The target is an archaeal PRC-barrel domain-containing protein, or possibly one domain of it.

Target sequence: MVKLILARQLAGRKLITNDGEEIGRLVDILINEKNGKLETLVVEPNPDNLTMRKMKKEEGLVYIPYTAILAASDYVIVDKKSFM

Starting antibody Fv, numbered sequentially along each chain, heavy (HC) and light (LC): VH: EVQLQESGPSLVKPSQTLSLTCSVTGDGFENDDFSWIRKFPGNKLEYMGYINSDGDAYYHPSLKSRISITRDTSKNQYYLQLNSVTTEDTATYYCASNTSFVWGAGTTVTVSS VL: DIVLTQSPATLSVTPGDSVSLSCRASQSVTIRFHWYQQKSHESPRLLIKYADQSVSGIPSRFSGSGSGTDFTLSINSVETEDFGMYFCQQARNHQSTFGGGTKLEIK

Backbone model:
């Protein structure tokens, strides 16, 4: 289970996959308006990451499920399988 | 690196439609999205809108009734249409990549009879 | 609409001075906020992205700070090539807007 960190404290942190790939950095977290739960990570893609170069962009950003988070500290660790 | 170049008429008459093309070349992100921005005399910038990789366009509310942003992905070209222009639409028009923040050189359009 | 208010409108300095340019948003934009420089007859050039992130090829004397509604661009030891217009941009909620600009000019 991922420890919940305040969304403001996570903004700006780098995202790294469970196999060590840097995919980008966190810009924002979107909330489900009906229940207040965190739903989506808004990520500035790393231009050197091949997967992120191909992912759909919206305003230059990539959207990844919040449930992809495995751990959060100085870095946000995400499960690669959850968004590929 | 991605490179963008705007093209189209430099003079358009009032009440006509302004049509511009953004040609995108070079090596950038796949599934990028592209914006249209204009700079008025007096150095004011206005974000007009953008089109995403699915072809969905989003527009500034003040322009929504007369703007259209479209694309031809086979040519890697992006298009701006602005209907019913007036002299207040006189500006330098830019396209830009939303992922790389690269802007084209801009094209100056004068709306005058 | 999110309104960006830049201040001052004009900043007159001597080369070597250190300066700060302010941009305030009418509501929070988180860090979806960028700084551009535009010199005469050129396209805008990105200086700082996402409030405080450096951009390759931009001199280190440029730095950004802030989040939410209050943002600052700092120029440490202004050089003669730095004179021109500076614009802030917010890019939240599909409705990007720009500030009115700050002109940096020689005293």
């Amino acid at each position: 289970m991922v420890k919940l960190i305040l969304a403001r404290q996570l903004a700006g942190r780098k995202l790294i996959t469970n196999d060590g790939e840097e995919i980008g950095r966190l810009v924002d977290i979107l909330i489900n308006e009906k229940n207040g739960k965190l739903e989506t990570l808004v990520v500035e893609p790393n231009p050197d990451n091949l997967t992120m170069r191909k992912m759909k962009k919206e305003e230059g950003l990539v959207y990844i499920p919040y449930t992809a988070i495995l751990a959060a500290s100085d870095y946000v660790i995400v499960d690669k399988k959850s968004f590929m | 690196e991605v490179q963008l170049q705007e093209s189209g008429p430099s003079l358009v008459k009032p009440s006509q439609t302004l049509s511009l093309t953004c040609s995108v070349t070079g090596d950038g992100f796949e599934n990028d999205d592209f914006s249209w921005i204009r700079k008025f005399p007096g150095n004011k910038l206005e974000y007009m809108g953008y089109i995403n990789s699915d072809g969905d366009a989003y527009y500034h509310p003040s322009l929504k009734s007369r703007i259209s942003i479209t694309r031809d992905t086979s040519k890697n070209q992006y298009y701006l249409q602005l209907n019913s222009v007036t002299t207040e639409d006189t500006a330098t028009y830019y396209c830009a990549s939303n992922t790389s923040f690269v802007w084209g050189a801009g094209t100056t359009v004068t709306v005058s009879s | 609409d999110i309104v960006l208010t830049q201040s001052p409108a004009t900043l007159s300095v001597t080369p070597g001075d250190s300066v700060s340019l302010s941009c305030r948003a009418s509501q929070s934009v988180t860090i979806r906020f960028h700084w551009y420089q535009q010199k005469s007859h050129e396209s805008p050039r990105l200086l700082i992205k996402y409030a405080d992130q450096s951009v390759s090829g931009i001199p280190s004397r440029f730095s950004g700070s802030g989040s939410g509604t209050d943002f600052t661009l700092s120029i440490n030891s202004v050089e003669t090539e730095d004179f021109g217009m500076y614009f802030c941009q917010q890019a939240r909620n599909h409705q990007s807007t720009f500030g009115g600009g700050t002109k940096l000019e020689i005293k």

All structures and outcomes here are computed, and no affinity has been measured.

The first mutant, HC D33G/LC R32P, is predicted to weaken binding greatly. In CDR-H1, HC D33 hydrogen-bonds to the backbone of target E59 and G60, while in CDR-L1, LC R32 forms a salt bridge with E59. Glycine and proline can replace neither side chain, and no reliable complex emerges.

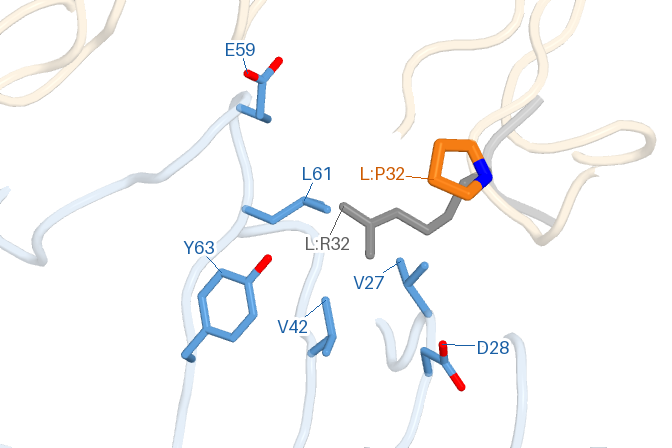
LC R32P near target V27, D28 and E59, with the old side chain gray, the new one orange and the target blue. Each close-up shows one of several predicted models, with close polar atoms joined by dashes; the description keeps to bonds found in a majority of the models.

With HC E30Q/HC N52K, predicted affinity falls. HC Q30 gains backbone contacts around target R53 and K57, and CDR-H2's K52 trades a hydrogen bond to target E58 for a salt bridge. That sounds attractive, but HC D33 and HC Y50 lose some packing, so the longer lysine may disturb its neighbors.

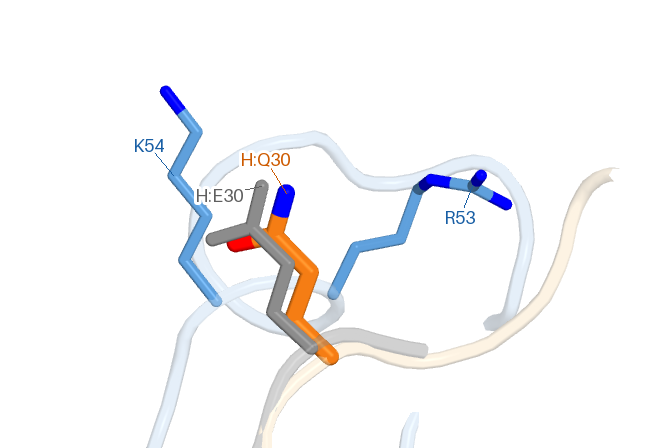
HC E30Q beside target R53 and K54.

HC N52K/HC T99G brings a large predicted loss, with no dependable pose. Besides changing the partner of target E58, it removes the CDR-H3 threonine side chain that rests against target K57 and G60.

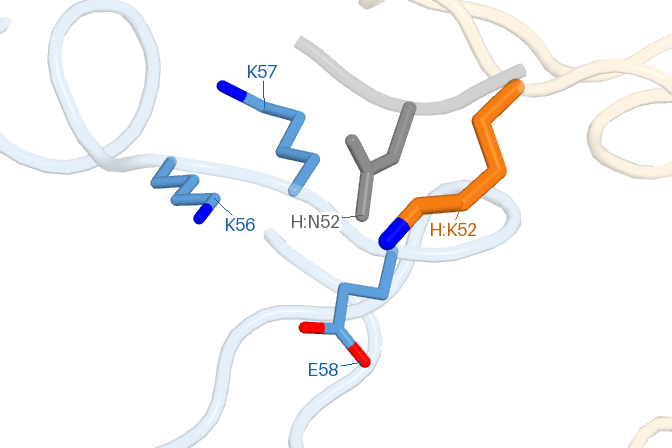
HC N52K with target K56, K57 and E58.

HC N52K/HC T99N is also predicted to be very damaging. Asparagine lacks threonine's branched shape and methyl group. Both HC T99 mutants do worse than the earlier one carrying HC K52, which suggests that the threonine's fit matters, though it is never changed alone.

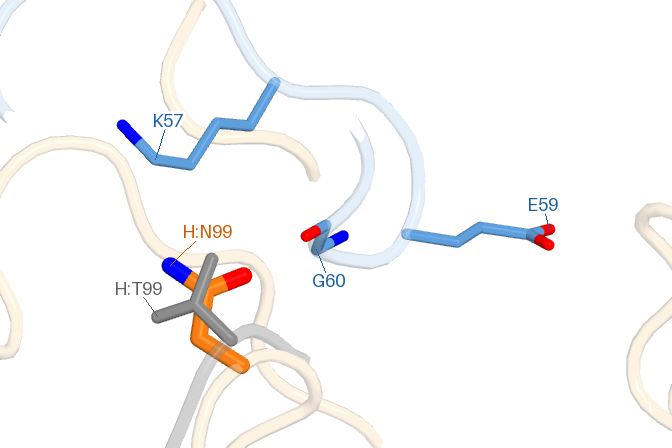
HC T99N with target K57, E59 and G60.

Predicted affinity drops steeply for HC G28R/LC R32N. The new CDR-H1 arginine replaces a glycine that grazes target R53, risking charge repulsion, while LC N32 cannot make the salt bridge to target E59. Without a trustworthy pose, both explanations are tentative.

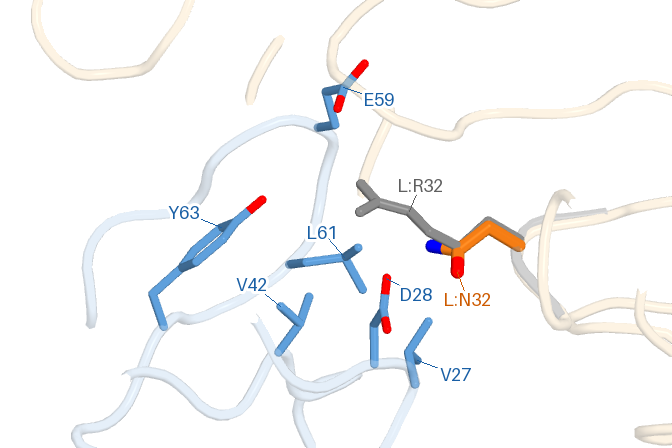
LC R32N, overlaid on the earlier design's pose, near target V27, D28 and E59.

HC D27H/LC T30S is predicted to be tolerated, with little change, and is not kept. HC H27 gives up the salt bridge to target R53, suggesting that this ion pair is dispensable. LC S30, like the threonine, only skims target V27.

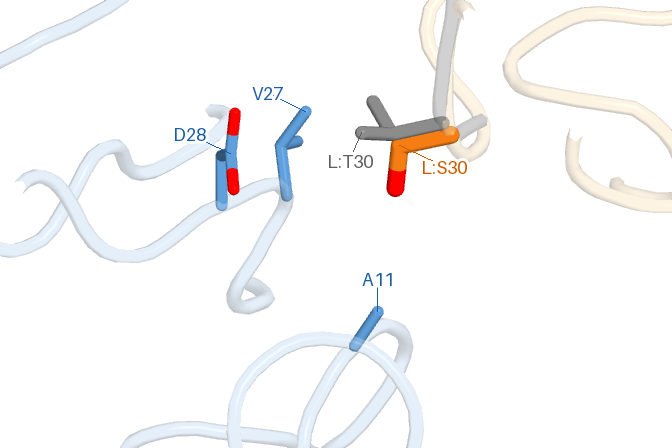
LC T30S with target A11, V27 and D28.

HC N52G/LC T30A is expected to reduce affinity. Glycine loses both the hydrogen bond and the packing against target E58, while alanine gives up only faint contacts with target V27 and D28. HC position 52 is therefore the likelier cause.

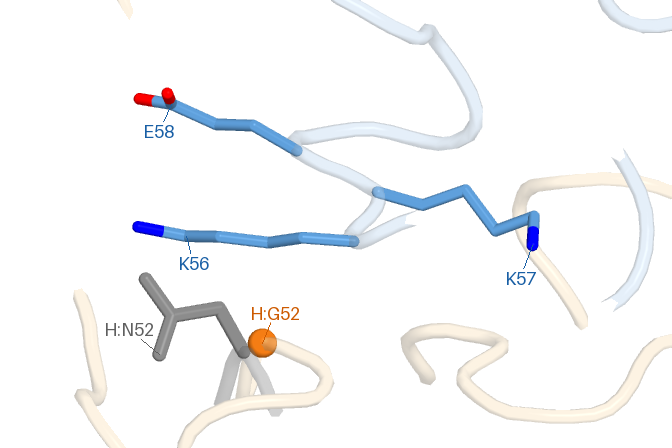
HC N52G with target K56, K57 and E58.

For LC K49N/LC H94A, the predicted loss is large. Framework residue LC K49 pairs with target E44, and CDR-L3's H94 packs against target E58 and makes a backbone hydrogen bond with E59. The shorter replacements probably weaken the hold on two separate acidic patches, and the pose becomes uncertain.

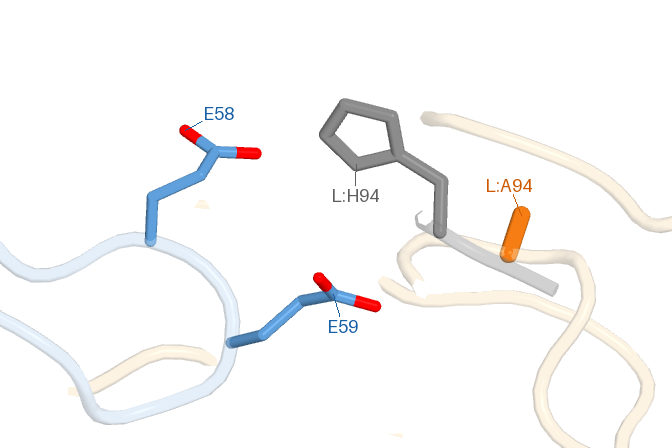
LC H94A, overlaid on the earlier design's pose, beside target E58 and E59.

HC N31Y/HC S53M is predicted to strengthen binding and becomes the best design so far. HC N31 hydrogen-bonded to the backbone of target K54; tyrosine instead packs against that residue and makes a backbone hydrogen bond with K57. Methionine lies against target K56, which serine scarcely reached. Lysine's long hydrocarbon stem can accommodate such groups, which may outweigh the lost contact between HC T99 and target G60.

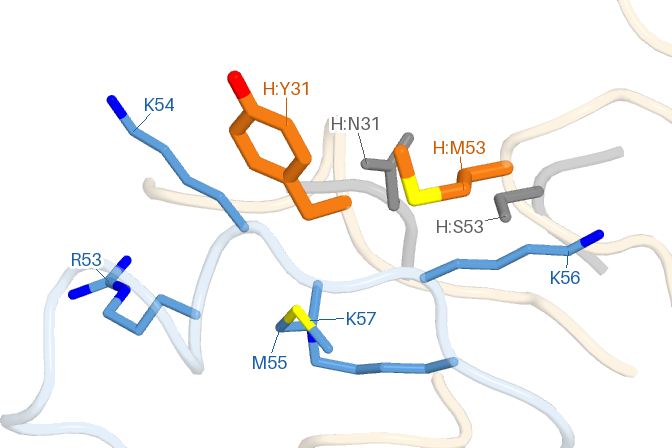
HC N31Y and HC S53M along target R53 to K57.

On that background, predicted affinity rises again with HC F29N/LC I31L, and both substitutions are carried forward. Leucine keeps isoleucine's contact with target V27 and also reaches A11, a plausible hydrophobic fit. HC position 29 has no stable target contact before or after, so any effect there is presumably indirect. Nearby, HC T99 gains packing on target K57 while HC Y31 loses its hydrogen bond to it.

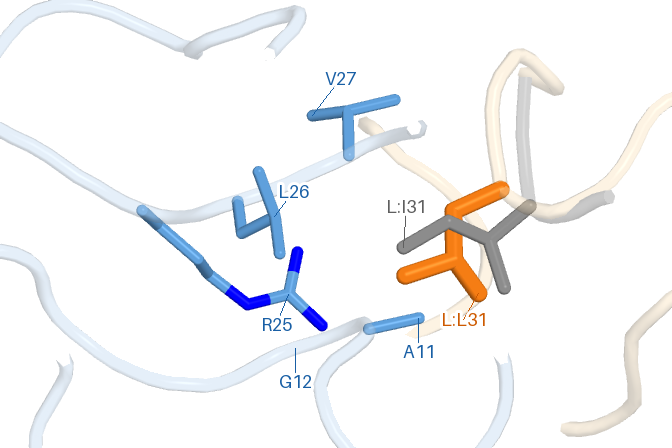
LC I31L with target A11, R25 and V27.

The double reversion HC M53S/LC L31I leaves predicted affinity essentially unchanged and is not adopted. Packing on target K56 and A11 fades, while HC Y31 picks up contacts with target M55 and K57. The earlier gains may thus owe more to HC Y31 and HC N29, although the two reversions could offset each other.

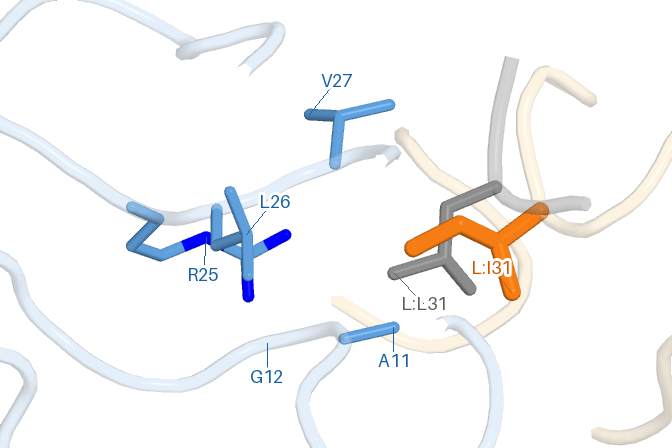
LC L31I with target A11, R25 and V27.

HC D54S/LC R32F is expected to reduce affinity sharply. In the best design so far, HC D54 forms a salt bridge with target K56, and LC R32 now pairs with target D28 and hydrogen-bonds to Y63. The mutant removes both charges and yields no convincing complex.

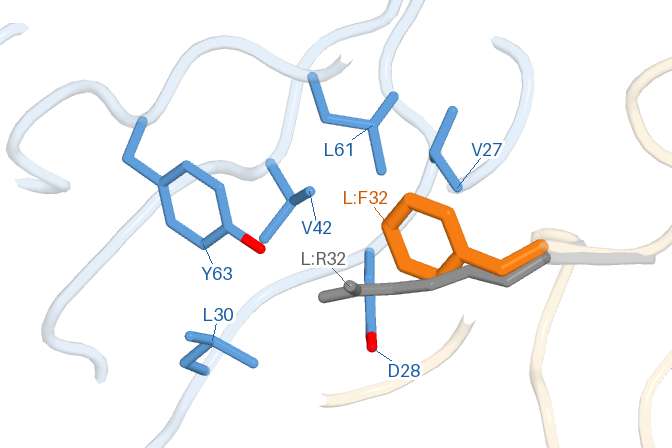
LC R32F, overlaid on the earlier design's pose, near target D28, L61 and Y63.

A large predicted loss follows HC Y31L/HC N98G. Leucine replaces the flat ring lying against target K54, while glycine removes CDR-H3 packing on target E59 and may loosen that loop. No well-defined pose is available to separate these effects.

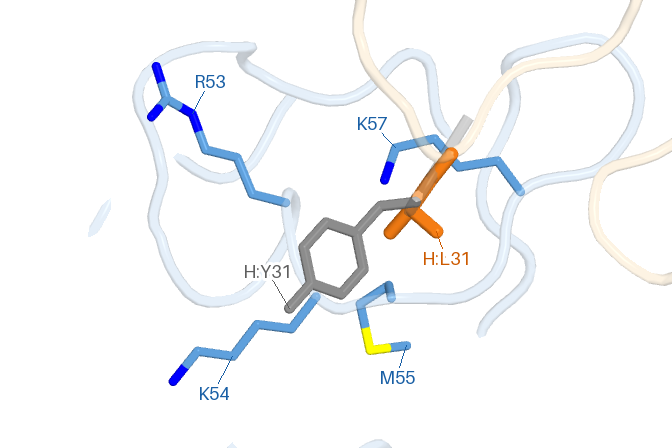
HC Y31L beside target R53, K54, M55 and K57.

HC Y31D/LC A91H is predicted to weaken binding severely. Aspartate might seem a natural partner for target K54, but it sacrifices the ring's packing surface. Histidine also adds bulk in CDR-L3, where alanine only brushed target E59. Either could explain why the complex is no longer placed reliably.

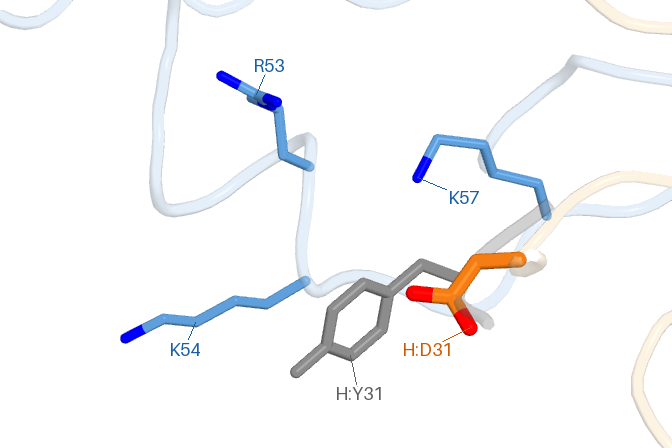
HC Y31D beside target R53, K54 and K57.

LC Q53R/LC A91R gives a predicted gain and becomes the best design so far. In CDR-L2, R53 keeps glutamine's packing on target R25 and adds a salt bridge to E44, despite R25's like charge. LC R91 reaches target E59, packing against it and hydrogen-bonding to its backbone. LC T30 also gains a hydrogen bond to target D28. Long, positive side chains seem to suit this acidic surface, even though LC L31 loses its packing and LC H94 loses a hydrogen bond to E59.

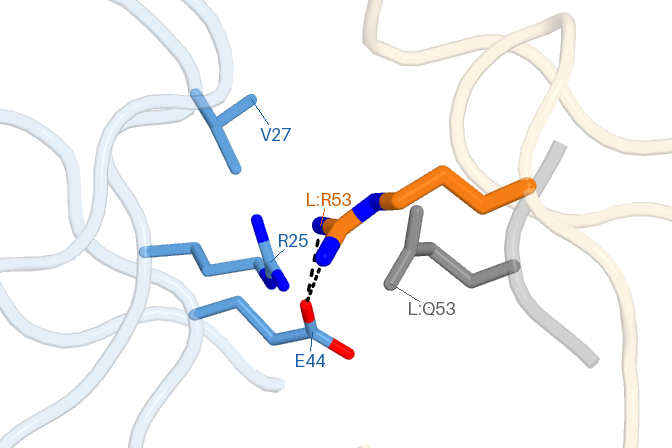
LC Q53R with target R25, V27 and E44.

With HC Y31L/HC Y50F, predicted affinity falls a long way and no credible pose remains. HC Y31 had been packing on target R53 and K54, and phenylalanine lacks the hydroxyl through which HC Y50 can hydrogen-bond to target E58. Every mutant replacing HC Y31 fares badly, but each carries a second substitution.

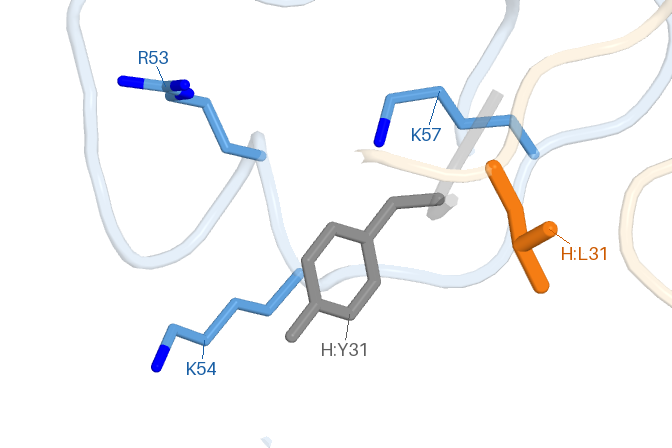
HC Y31L beside target R53, K54 and K57.

The best design overall carries HC F29N/HC N31Y/HC S53M/LC I31L/LC Q53R/LC A91R. It has a confidently modelled interface and a large predicted gain over the start.

Final sequence: VH: EVQLQESGPSLVKPSQTLSLTCSVTGDGNEYDDFSWIRKFPGNKLEYMGYINMDGDAYYHPSLKSRISITRDTSKNQYYLQLNSVTTEDTATYYCASNTSFVWGAGTTVTVSS VL: DIVLTQSPATLSVTPGDSVSLSCRASQSVTLRFHWYQQKSHESPRLLIKYADRSVSGIPSRFSGSGSGTDFTLSINSVETEDFGMYFCQQRRNHQSTFGGGTKLEIK

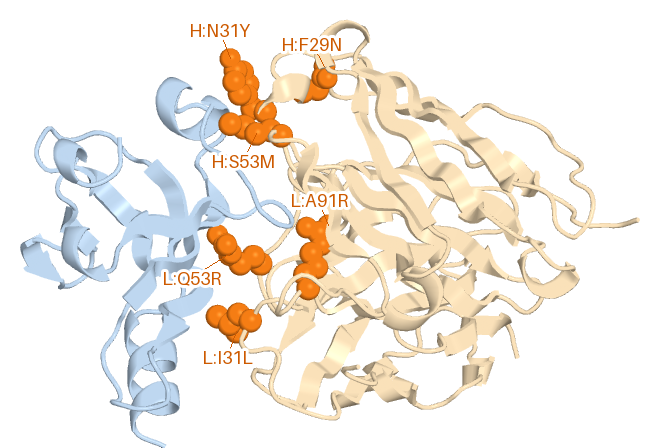
The final complex, with the target pale blue, the antibody pale orange and the changed side chains as orange spheres.

The predictions favor a binder that surrounds the target's K56 to G60 loop. That means hydrogen-bonding side chains at HC D33, Y50 and N52, an acid at HC D54 facing target K56, and close packing from HC N98, HC T99 and LC R91, with LC H94 alongside. An aromatic ring at HC position 31 appears to suit target R53 and K54. On the target's strands, the models favor positive partners, LC R32 for D28 and LC K49 and R53 for E44, with LC Y50 covering target V27 and L61.

HC positions 27 and 53 and LC positions 30 and 31 look more forgiving. The predictions argue against trimming the main contact residues, removing the charge at LC position 32, or assuming that a new salt bridge, such as the one from HC K52, guarantees a gain. Because the substitutions come in pairs, these preferences for individual positions remain inferences.